Nanobody changes against a RelE/ParE family toxin

The site on this target, a type II toxin-antitoxin RelE/ParE family toxin from Micrococcaceae, posed a mixed chemical problem. Nonpolar side chains lay among acidic residues and exposed backbone, so a binder had to cover a greasy surface without stranding polar groups away from water. All structures and binding outcomes here were computed, and none was measured.

Target sequence: MSGYTPLLTEAALRALAGLSPRTAGPLLAFVCGSLAGDPRHRSHQLRGELADCRSARRGDYRVLIVLDEESRTMSVADISPRTTVYRTSQRCG

Starting nanobody: DVQLVESGGGLVQPGGSLRLSCAASESTFSLYRMAWYRQGPGEQRELVAVIFSTGSSAYADSVKGRFTISRDNAKNMVYLLMSNLRPEDTAVYYCNRRSRDPWGQGTQVTVSS

A model of the two together, with the target as the first chain:
Amino acid sequence: MSGYTPLLTEAALRALAGLSPRTAGPLLAFVCGSLAGDPRHRSHQLRGELADCRSARRGDYRVLIVLDEESRTMSVADISPRTTVYRTSQRCG
Amino acid sequence: DVQLVESGGGLVQPGGSLRLSCAASESTFSLYRMAWYRQGPGEQRELVAVIFSTGSSAYADSVKGRFTISRDNAKNMVYLLMSNLRPEDTAVYYCNRRSRDPWGQGTQVTVSS
Repeated sequence: MSGYTPLLTEAALRALAGLSPRTAGPLLAFVCGSLAGDPRHRSHQLRGELADCRSARRGDYRVLIVLDEESRTMSVADISPRTTVYRTSQRCG
Repeated sequence: DVQLVESGGGLVQPGGSLRLSCAASESTFSLYRMAWYRQGPGEQRELVAVIFSTGSSAYADSVKGRFTISRDNAKNMVYLLMSNLRPEDTAVYYCNRRSRDPWGQGTQVTVSS
């Protein structure tokens, strides 16, 4: 298998639940589909203290993920509006 | 470097419970995502649960509803509460940040009647 198994945290699930179904549905489909299938090409690595974290964009939203090569999993740490500013590694560290 | 020591394993009957502990020596522990993995006899190591520095967590499907990961940042501890244990949960359990640390010795969990 070439993809990763997506693992959505409670924070990510709550973020999706706070969106309209019209917005949440396609975003979840993206996360569990194309993003999980090839996250290295569909996300970019963050710099500095967030370097263990990758970011993917879909529309007005940003998805923060962490890949685990040992287990081939993709943990979804956060889903938030694209304009959200992260100042610490607390979201992905 | 972060040093991680797993403990709390043992022999338990099916349906039983155990609480695993992971002690970290590093004062910046509260900044790191932590995870539990397990490796059964002859198997590849698999992720069991992950907990982010915020306390938010996710679980492998095989353990959802039975296992709970938690952390105590003041004590630099991560825990795995395992309930309703099954023979297939038999494995050596490891905690790690996944990215840079060598694996520790782990703690053996054996579920057998």

Numbering runs sequentially along each chain and follows no antibody scheme. Every change was made in the binder, on the current lead, meaning the best design up to that point.

Mutant 1. S53Q lengthened a CDR2 serine that grazed target Ser89, Gln90 and Arg91. Carrying it, the nanobody was predicted to bind more weakly than the starting design, which stayed the lead. Gln53 lay against target Arg91 and hydrogen-bonded to its backbone, and binder Arg98 gained contacts too, so the contacts did not explain the loss.

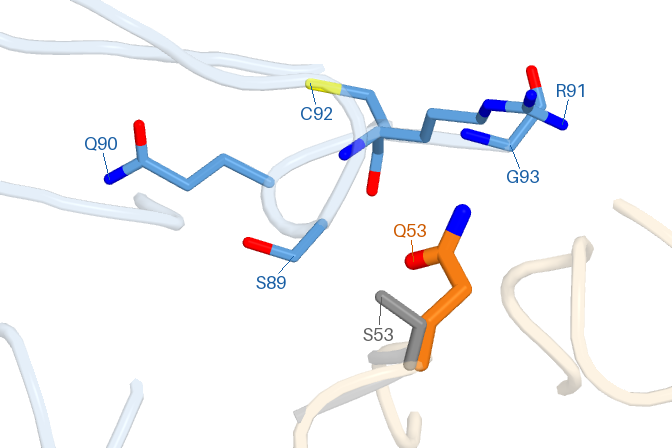
S53Q near target Ser89, Gln90 and Arg91, with the old side chain gray, the new one orange and target residues blue. Each close-up shows one of several predicted models, with close polar atoms joined by dashes; the description keeps to bonds found in a majority of the models.

Mutant 2. T54R+A58I enlarged two CDR2 residues: Thr54 had brushed target Gln90, and Ala58 had rested on target Leu7 and Thr9. When both were applied, predicted binding weakened sharply, and they were dropped. No reliable complex emerged. Crowding was a possible cause, but neither change could be singled out.

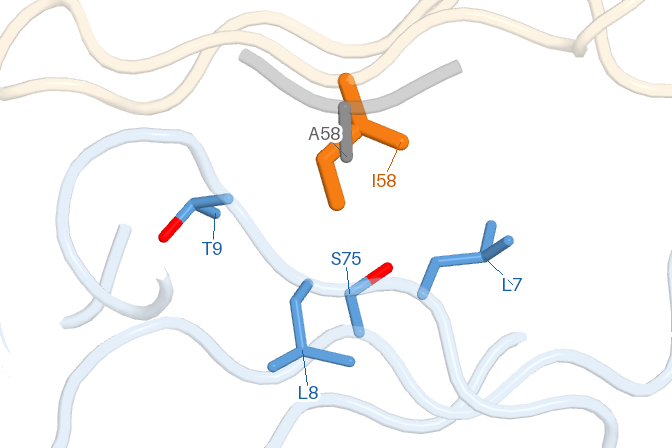
A58I beside target Leu7, Leu8, Thr9 and Ser75.

Mutant 3. V50L extended a CDR2 valine that scarcely reached target Ser75. Its computed effect on binding was favorable, and this mutant became the current lead. Leu50 settled against Ser75, probably filling space that valine left open. Binder Arg33 gained a hydrogen bond to the same serine, and binder Tyr32 met target Gly93, although some packing elsewhere was lost.

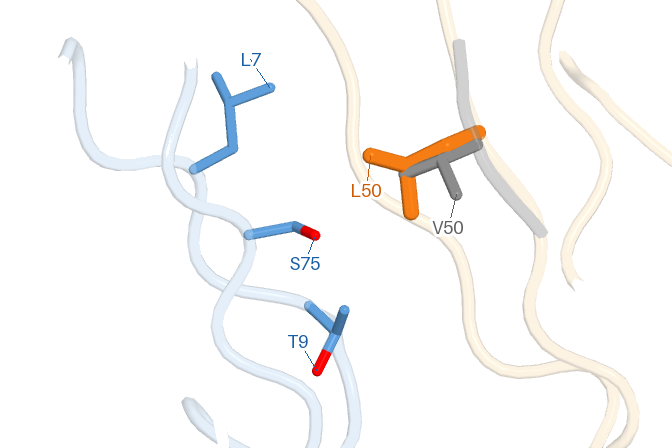
V50L beside target Leu7, Thr9 and Ser75.

Mutant 4. S57T+A58G altered CDR2 where Ser57 paired backbone to backbone with target Glu10 and Ala58 sat on target Leu7 and Thr9. In the prediction, the pair seemed to hurt binding and was set aside. Thr57 kept the backbone bond, Gly58 made only faint contact, and binder Leu50 moved from target Ser75 to Leu7. The missing methyl may have cost packing that threonine did not repay, though the changes were not separated.

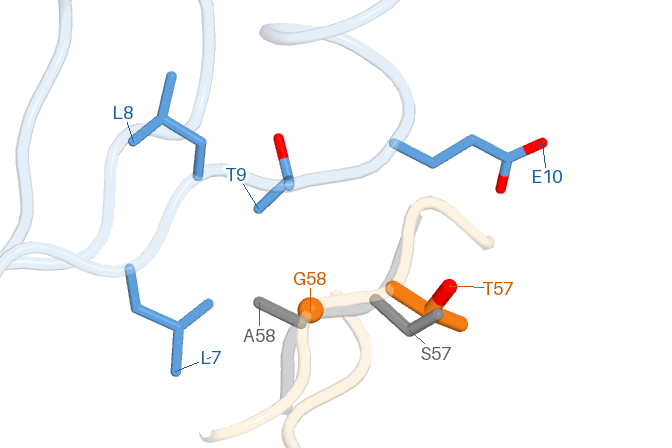
S57T+A58G along target Leu7 through Glu10.

Mutant 5. R33A truncated a CDR1 arginine that formed a salt bridge with target Asp68 and a hydrogen bond with target Ser75. Set against the current lead, its modelled binding was far inferior, and arginine stayed. Ala33 made a backbone bond with target Gly93, while binder Ser56 lost its bond to target Ala11. New polar contacts elsewhere apparently could not replace the long, charged side chain.

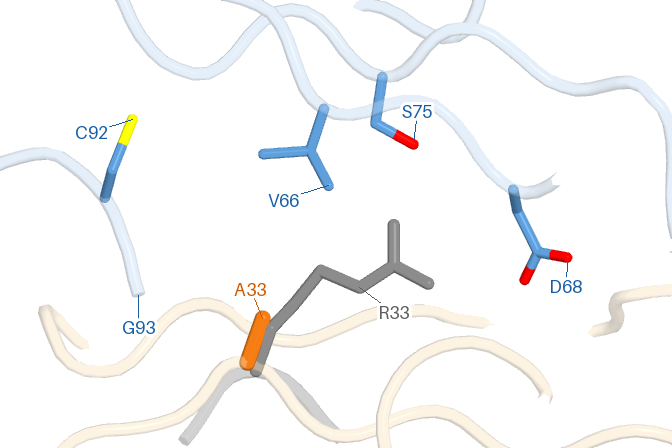
R33A among target Val66, Asp68, Ser75 and Gly93.

Mutant 6. R100K replaced a CDR3 arginine that paired with the charge of target Asp52 and leaned on target Gly93. As a result, predicted affinity was neither gained nor lost, and the lead stood. Lys100 kept both contacts, suggesting that either cation served here.

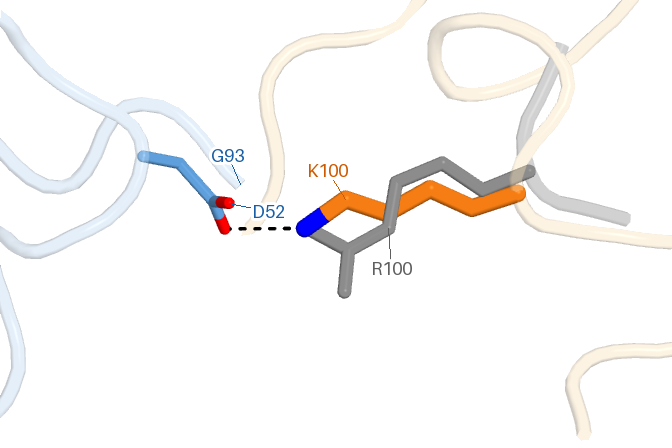
R100K with target Asp52 and Gly93.

Mutant 7. S56I+S57P replaced two CDR2 serines bonded to the target backbone at Ala11 and Glu10, respectively. Carrying both, the nanobody was expected to be a much weaker binder, and neither was kept. It could not be placed on the target with confidence. Isoleucine has no hydroxyl and proline no backbone NH, so either could have broken a hydrogen bond.

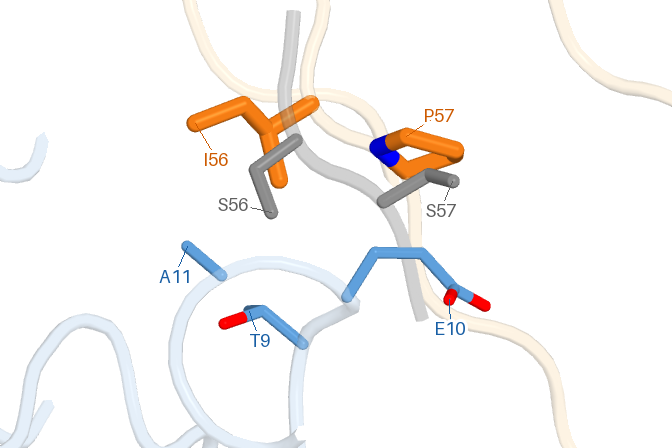
S56I+S57P beside target Thr9, Glu10 and Ala11.

Mutant 8. R33K+S53T changed Arg33, which engaged target Asp68 and Ser75, and Ser53, by then bonded to the backbone of target Ser89. With the pair applied, modelled binding weakened greatly, and the lead was retained. Lys33 lay on target Cys92 and Gly93, and Thr53 only skimmed target Gln90 and Arg91. Both positions lost polar contacts, so either or both may have been responsible.

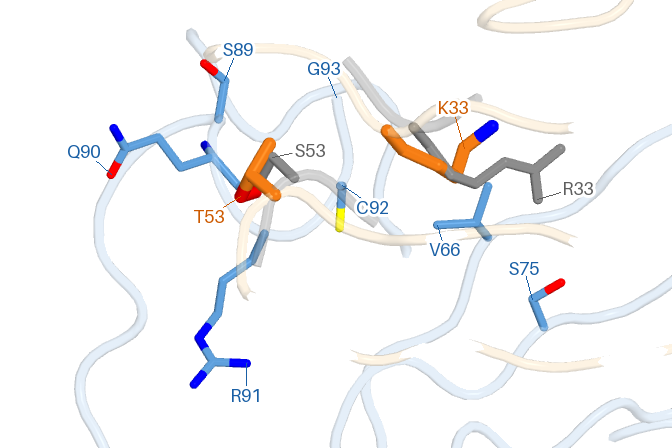
R33K+S53T near target Val66, Ser75 and Ser89 through Gly93.

Mutant 9. S57G removed the side chain of the serine whose backbone paired with target Glu10. The predicted effect was neutral, and the change was not adopted. Gly57 preserved the pairing and added another hydrogen bond from its backbone to Glu10, implying that the serine hydroxyl had contributed little.

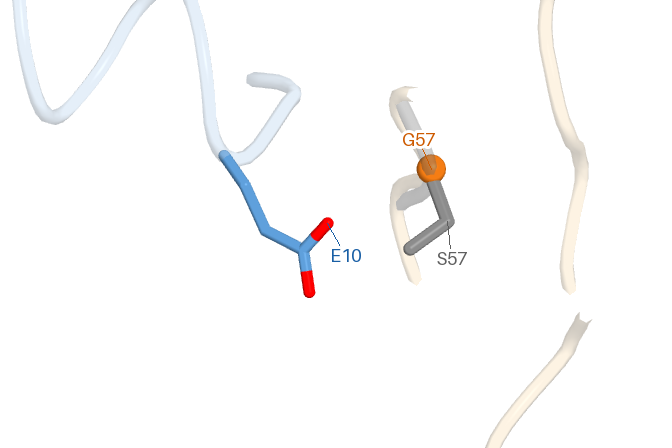
S57G opposite target Glu10.

Mutant 10. F52I replaced the CDR2 ring nestled among target Thr9, Val66, Ser75, Ala77 and Cys92. It seemed to hurt computed binding badly, and phenylalanine stayed. No dependable bound arrangement was found. A shorter, branched side chain probably could not span the patch covered by the flat ring.

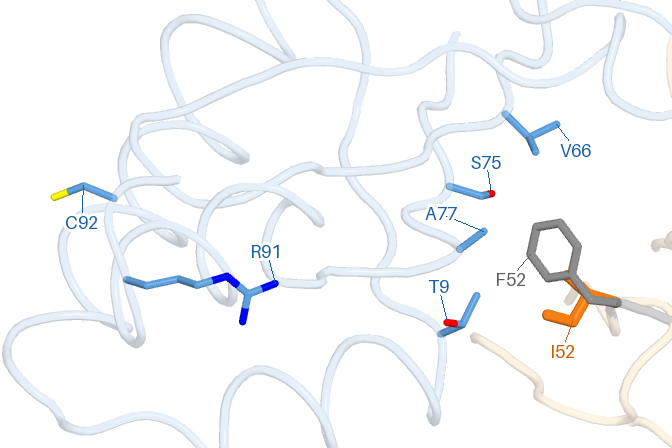
F52I among target Thr9, Val66, Ser75, Ala77 and Cys92.

Mutant 11. S56N put an amide in place of the CDR2 hydroxyl bonded to the backbone of target Ala11. Compared with the current lead, its predicted binding was superior, and it was carried forward with V50L. Asn56 packed against target Thr9 and Ala11 and hydrogen-bonded to Thr9 and the backbones of Glu10, Ala11 and Ala77. The amide, with its separate donor and acceptor, likely reached partners that serine could not. Meanwhile, binder Arg33 traded target Asp68 and Ser75 for Val66 and the Cys92 backbone.

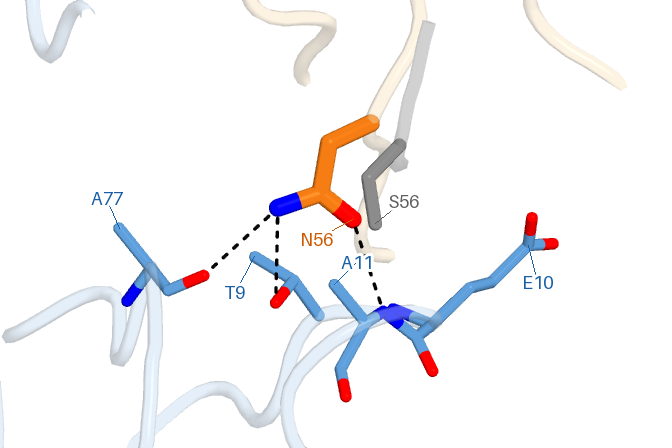
S56N with target Thr9, Glu10, Ala11 and Ala77.

Mutant 12. S57R+A58G changed Ser57, which now held target Glu10 through both backbone and side chain, and Ala58, which rested on target Thr9. The result was a large gain in predicted affinity, and both changes entered the lead. Arg57 kept the backbone bond, lay along Glu10 and formed a salt bridge with it, while Gly58 hardly touched the target. Since A58G had also appeared in mutant 4, the charge pair was the likelier source of the gain, although the background differed and glycine may have helped.

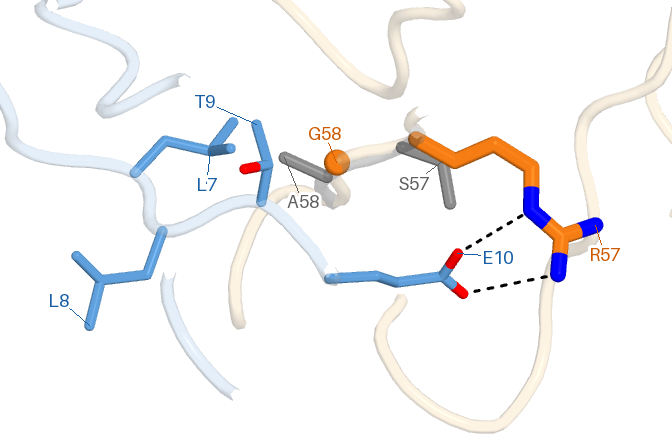
S57R+A58G along target Leu7 through Glu10.

Mutant 13. R57Y exchanged the arginine paired with target Glu10 for an uncharged aromatic residue. Carrying it, the nanobody was predicted to be a weaker binder, so Arg57 remained. Tyr57 retained the backbone bond and the packing but lost the salt bridge, which supported a role for the charge. Binder Arg33 also slipped off target Val66.

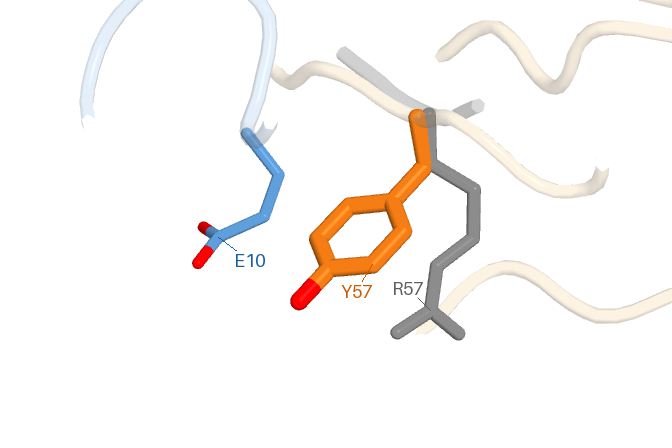
R57Y opposite target Glu10.

Mutant 14. R33S shortened the CDR1 arginine, which now lay against target Val66 and Gly93 and bonded to the Cys92 backbone. When it was applied, computed binding weakened, and it was discarded. Ser33 kept only the Cys92 bond, and binder Ser53 lost its bonds to target Gly93. Arginine's reach probably supplied packing and helped hold the target's C-terminus.

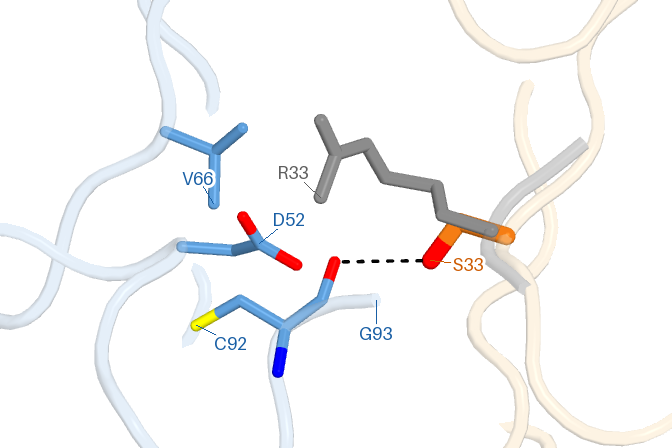
R33S near target Asp52, Val66, Cys92 and Gly93.

Mutant 15. L31F enlarged a CDR1 leucine in glancing contact with target Gly93. Its effect on modelled binding was neutral, and leucine stayed. Phe31 touched Gly93 just as lightly, apparently too peripheral for the ring to matter.

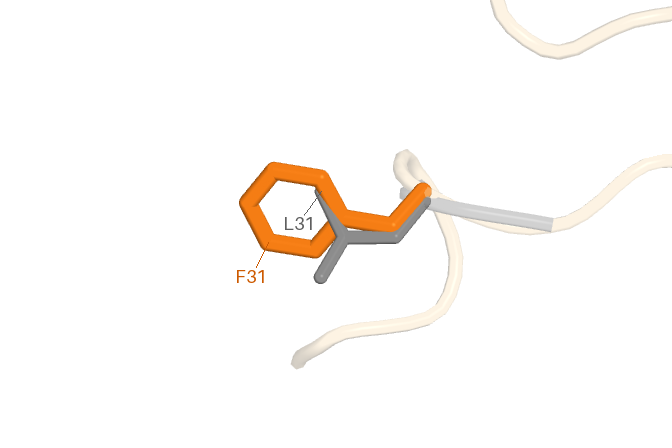
L31F, with no target residue near enough to be drawn.

Mutant 16. Y59L replaced a CDR2 tyrosine at the fringe of target Leu7 and Glu10. It seemed binding-neutral in the prediction and was not taken up. Leu59 still grazed Leu7, suggesting that neither ring nor hydroxyl was needed.

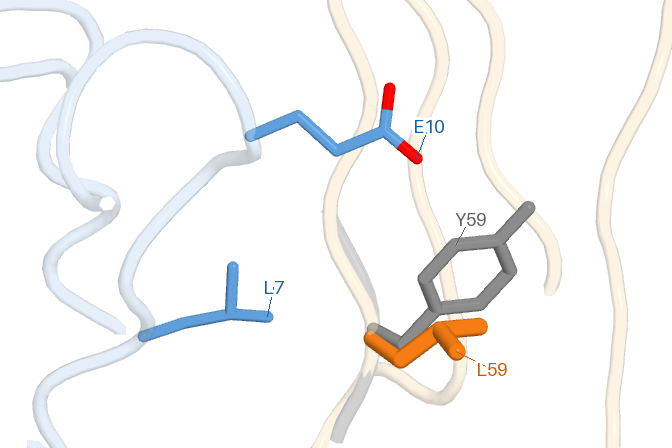
Y59L near target Leu7 and Glu10.

Mutant 17. Y59G removed that tyrosine side chain, with its light contacts to target Leu7 and Glu10, altogether. Against the current lead, its predicted binding was inferior, and tyrosine stayed. Gly59 remained marginally in touch with Leu7, but binder Phe52 lost its packing against target Thr9. As leucine had been tolerated, glycine may have acted indirectly by loosening CDR2.

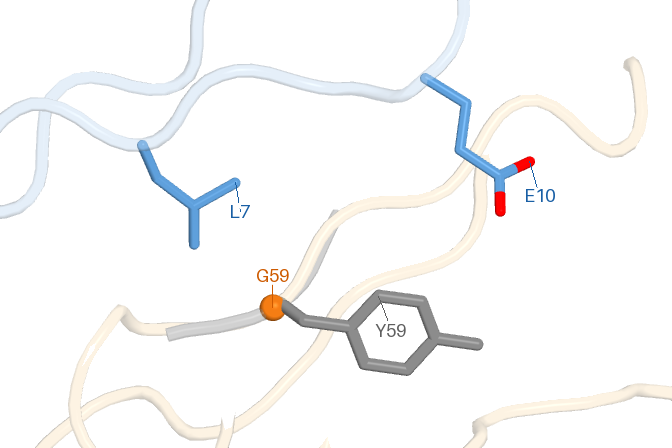
Y59G near target Leu7 and Glu10.

Mutant 18. N56S reverted the asparagine that engaged target Thr9, Ala11 and Ala77. As a result, much predicted affinity was lost, and Asn56 was retained. Ser56 still bonded to Thr9 and the Ala11 backbone, but the packing and the Ala77 bond vanished, and binder Arg33 swung back to target Asp68. This reinforced the inference that the amide bridged two segments of the target.

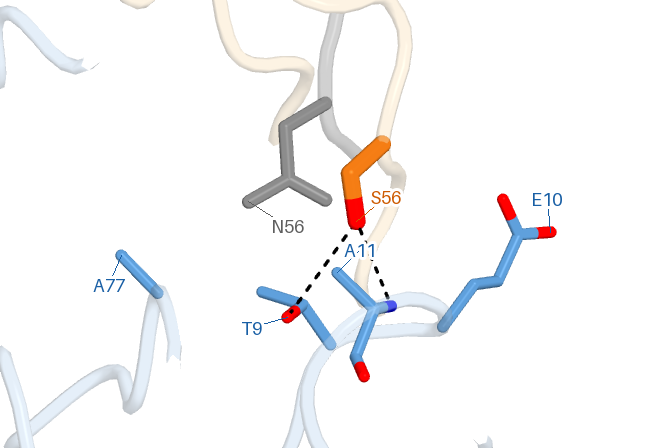
N56S with target Thr9, Glu10, Ala11 and Ala77.

Mutant 19. F52M+G58W replaced the ring seated on target Thr9, Val66, Ala77 and Cys92, and the glycine skirting target Leu7 through Thr9. Carrying both, the nanobody was predicted to bind far more weakly, and the lead was unchanged. The binder shifted on the target, Met52 only brushed target Ser75 and Gly93, and Trp58 found no stable partner. Loss of the ring, bulk at position 58, or both could have displaced it.

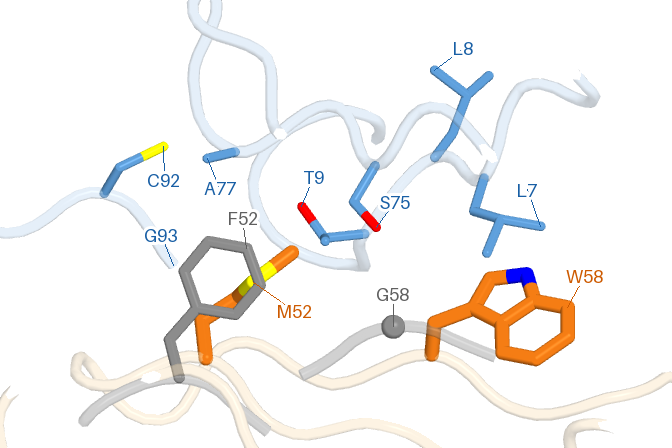
F52M+G58W near target Leu7, Thr9, Ser75, Ala77 and Cys92.

The best design was mutant 12, carrying V50L+S56N+S57R+A58G. Its interface was modelled with confidence, and its predicted binding was far better than that of the starting nanobody.

Final sequence: DVQLVESGGGLVQPGGSLRLSCAASESTFSLYRMAWYRQGPGEQRELVALIFSTGNRGYADSVKGRFTISRDNAKNMVYLLMSNLRPEDTAVYYCNRRSRDPWGQGTQVTVSS

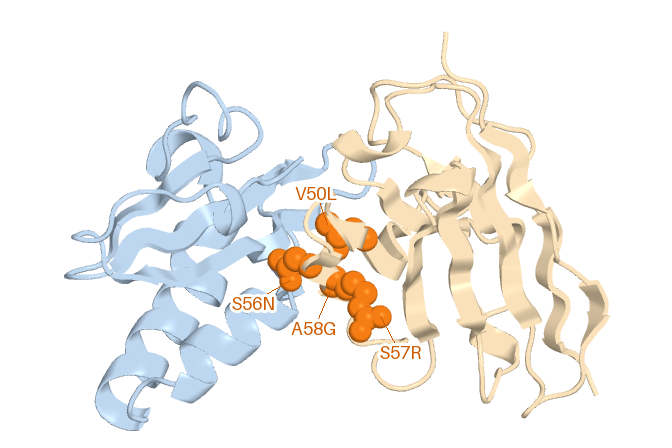
The final complex, with the target pale blue, the binder pale orange and side chains that differ from the start as orange spheres.

The predictions favored an interface carried by CDR2 and supported by CDR1. They preferred phenylalanine at binder position 52, covering target Thr9, Val66, Ala77 and Cys92, and asparagine at 56, linking target Thr9 and Ala11 to Ala77. Arginine suited 57, where it added a salt bridge to the backbone pairing with target Glu10, and also 33, where it reached target Val66 and the C-terminus. Leucine was preferred to valine at 50, and serine fared best at 53. Binder framework residues went untested, but Tyr37 met target Asp68, and Arg45 and Trp103 met target Glu70.

Binder positions 31, 59 and 100 tolerated side chains of similar character. The predictions argued against shortening 33 or 56, and against isoleucine at 52, glutamine at 53, tyrosine in place of Arg57 and glycine at 59. Proline at 57 and bulky residues at 58 also looked best avoided, though they were tried only alongside other changes.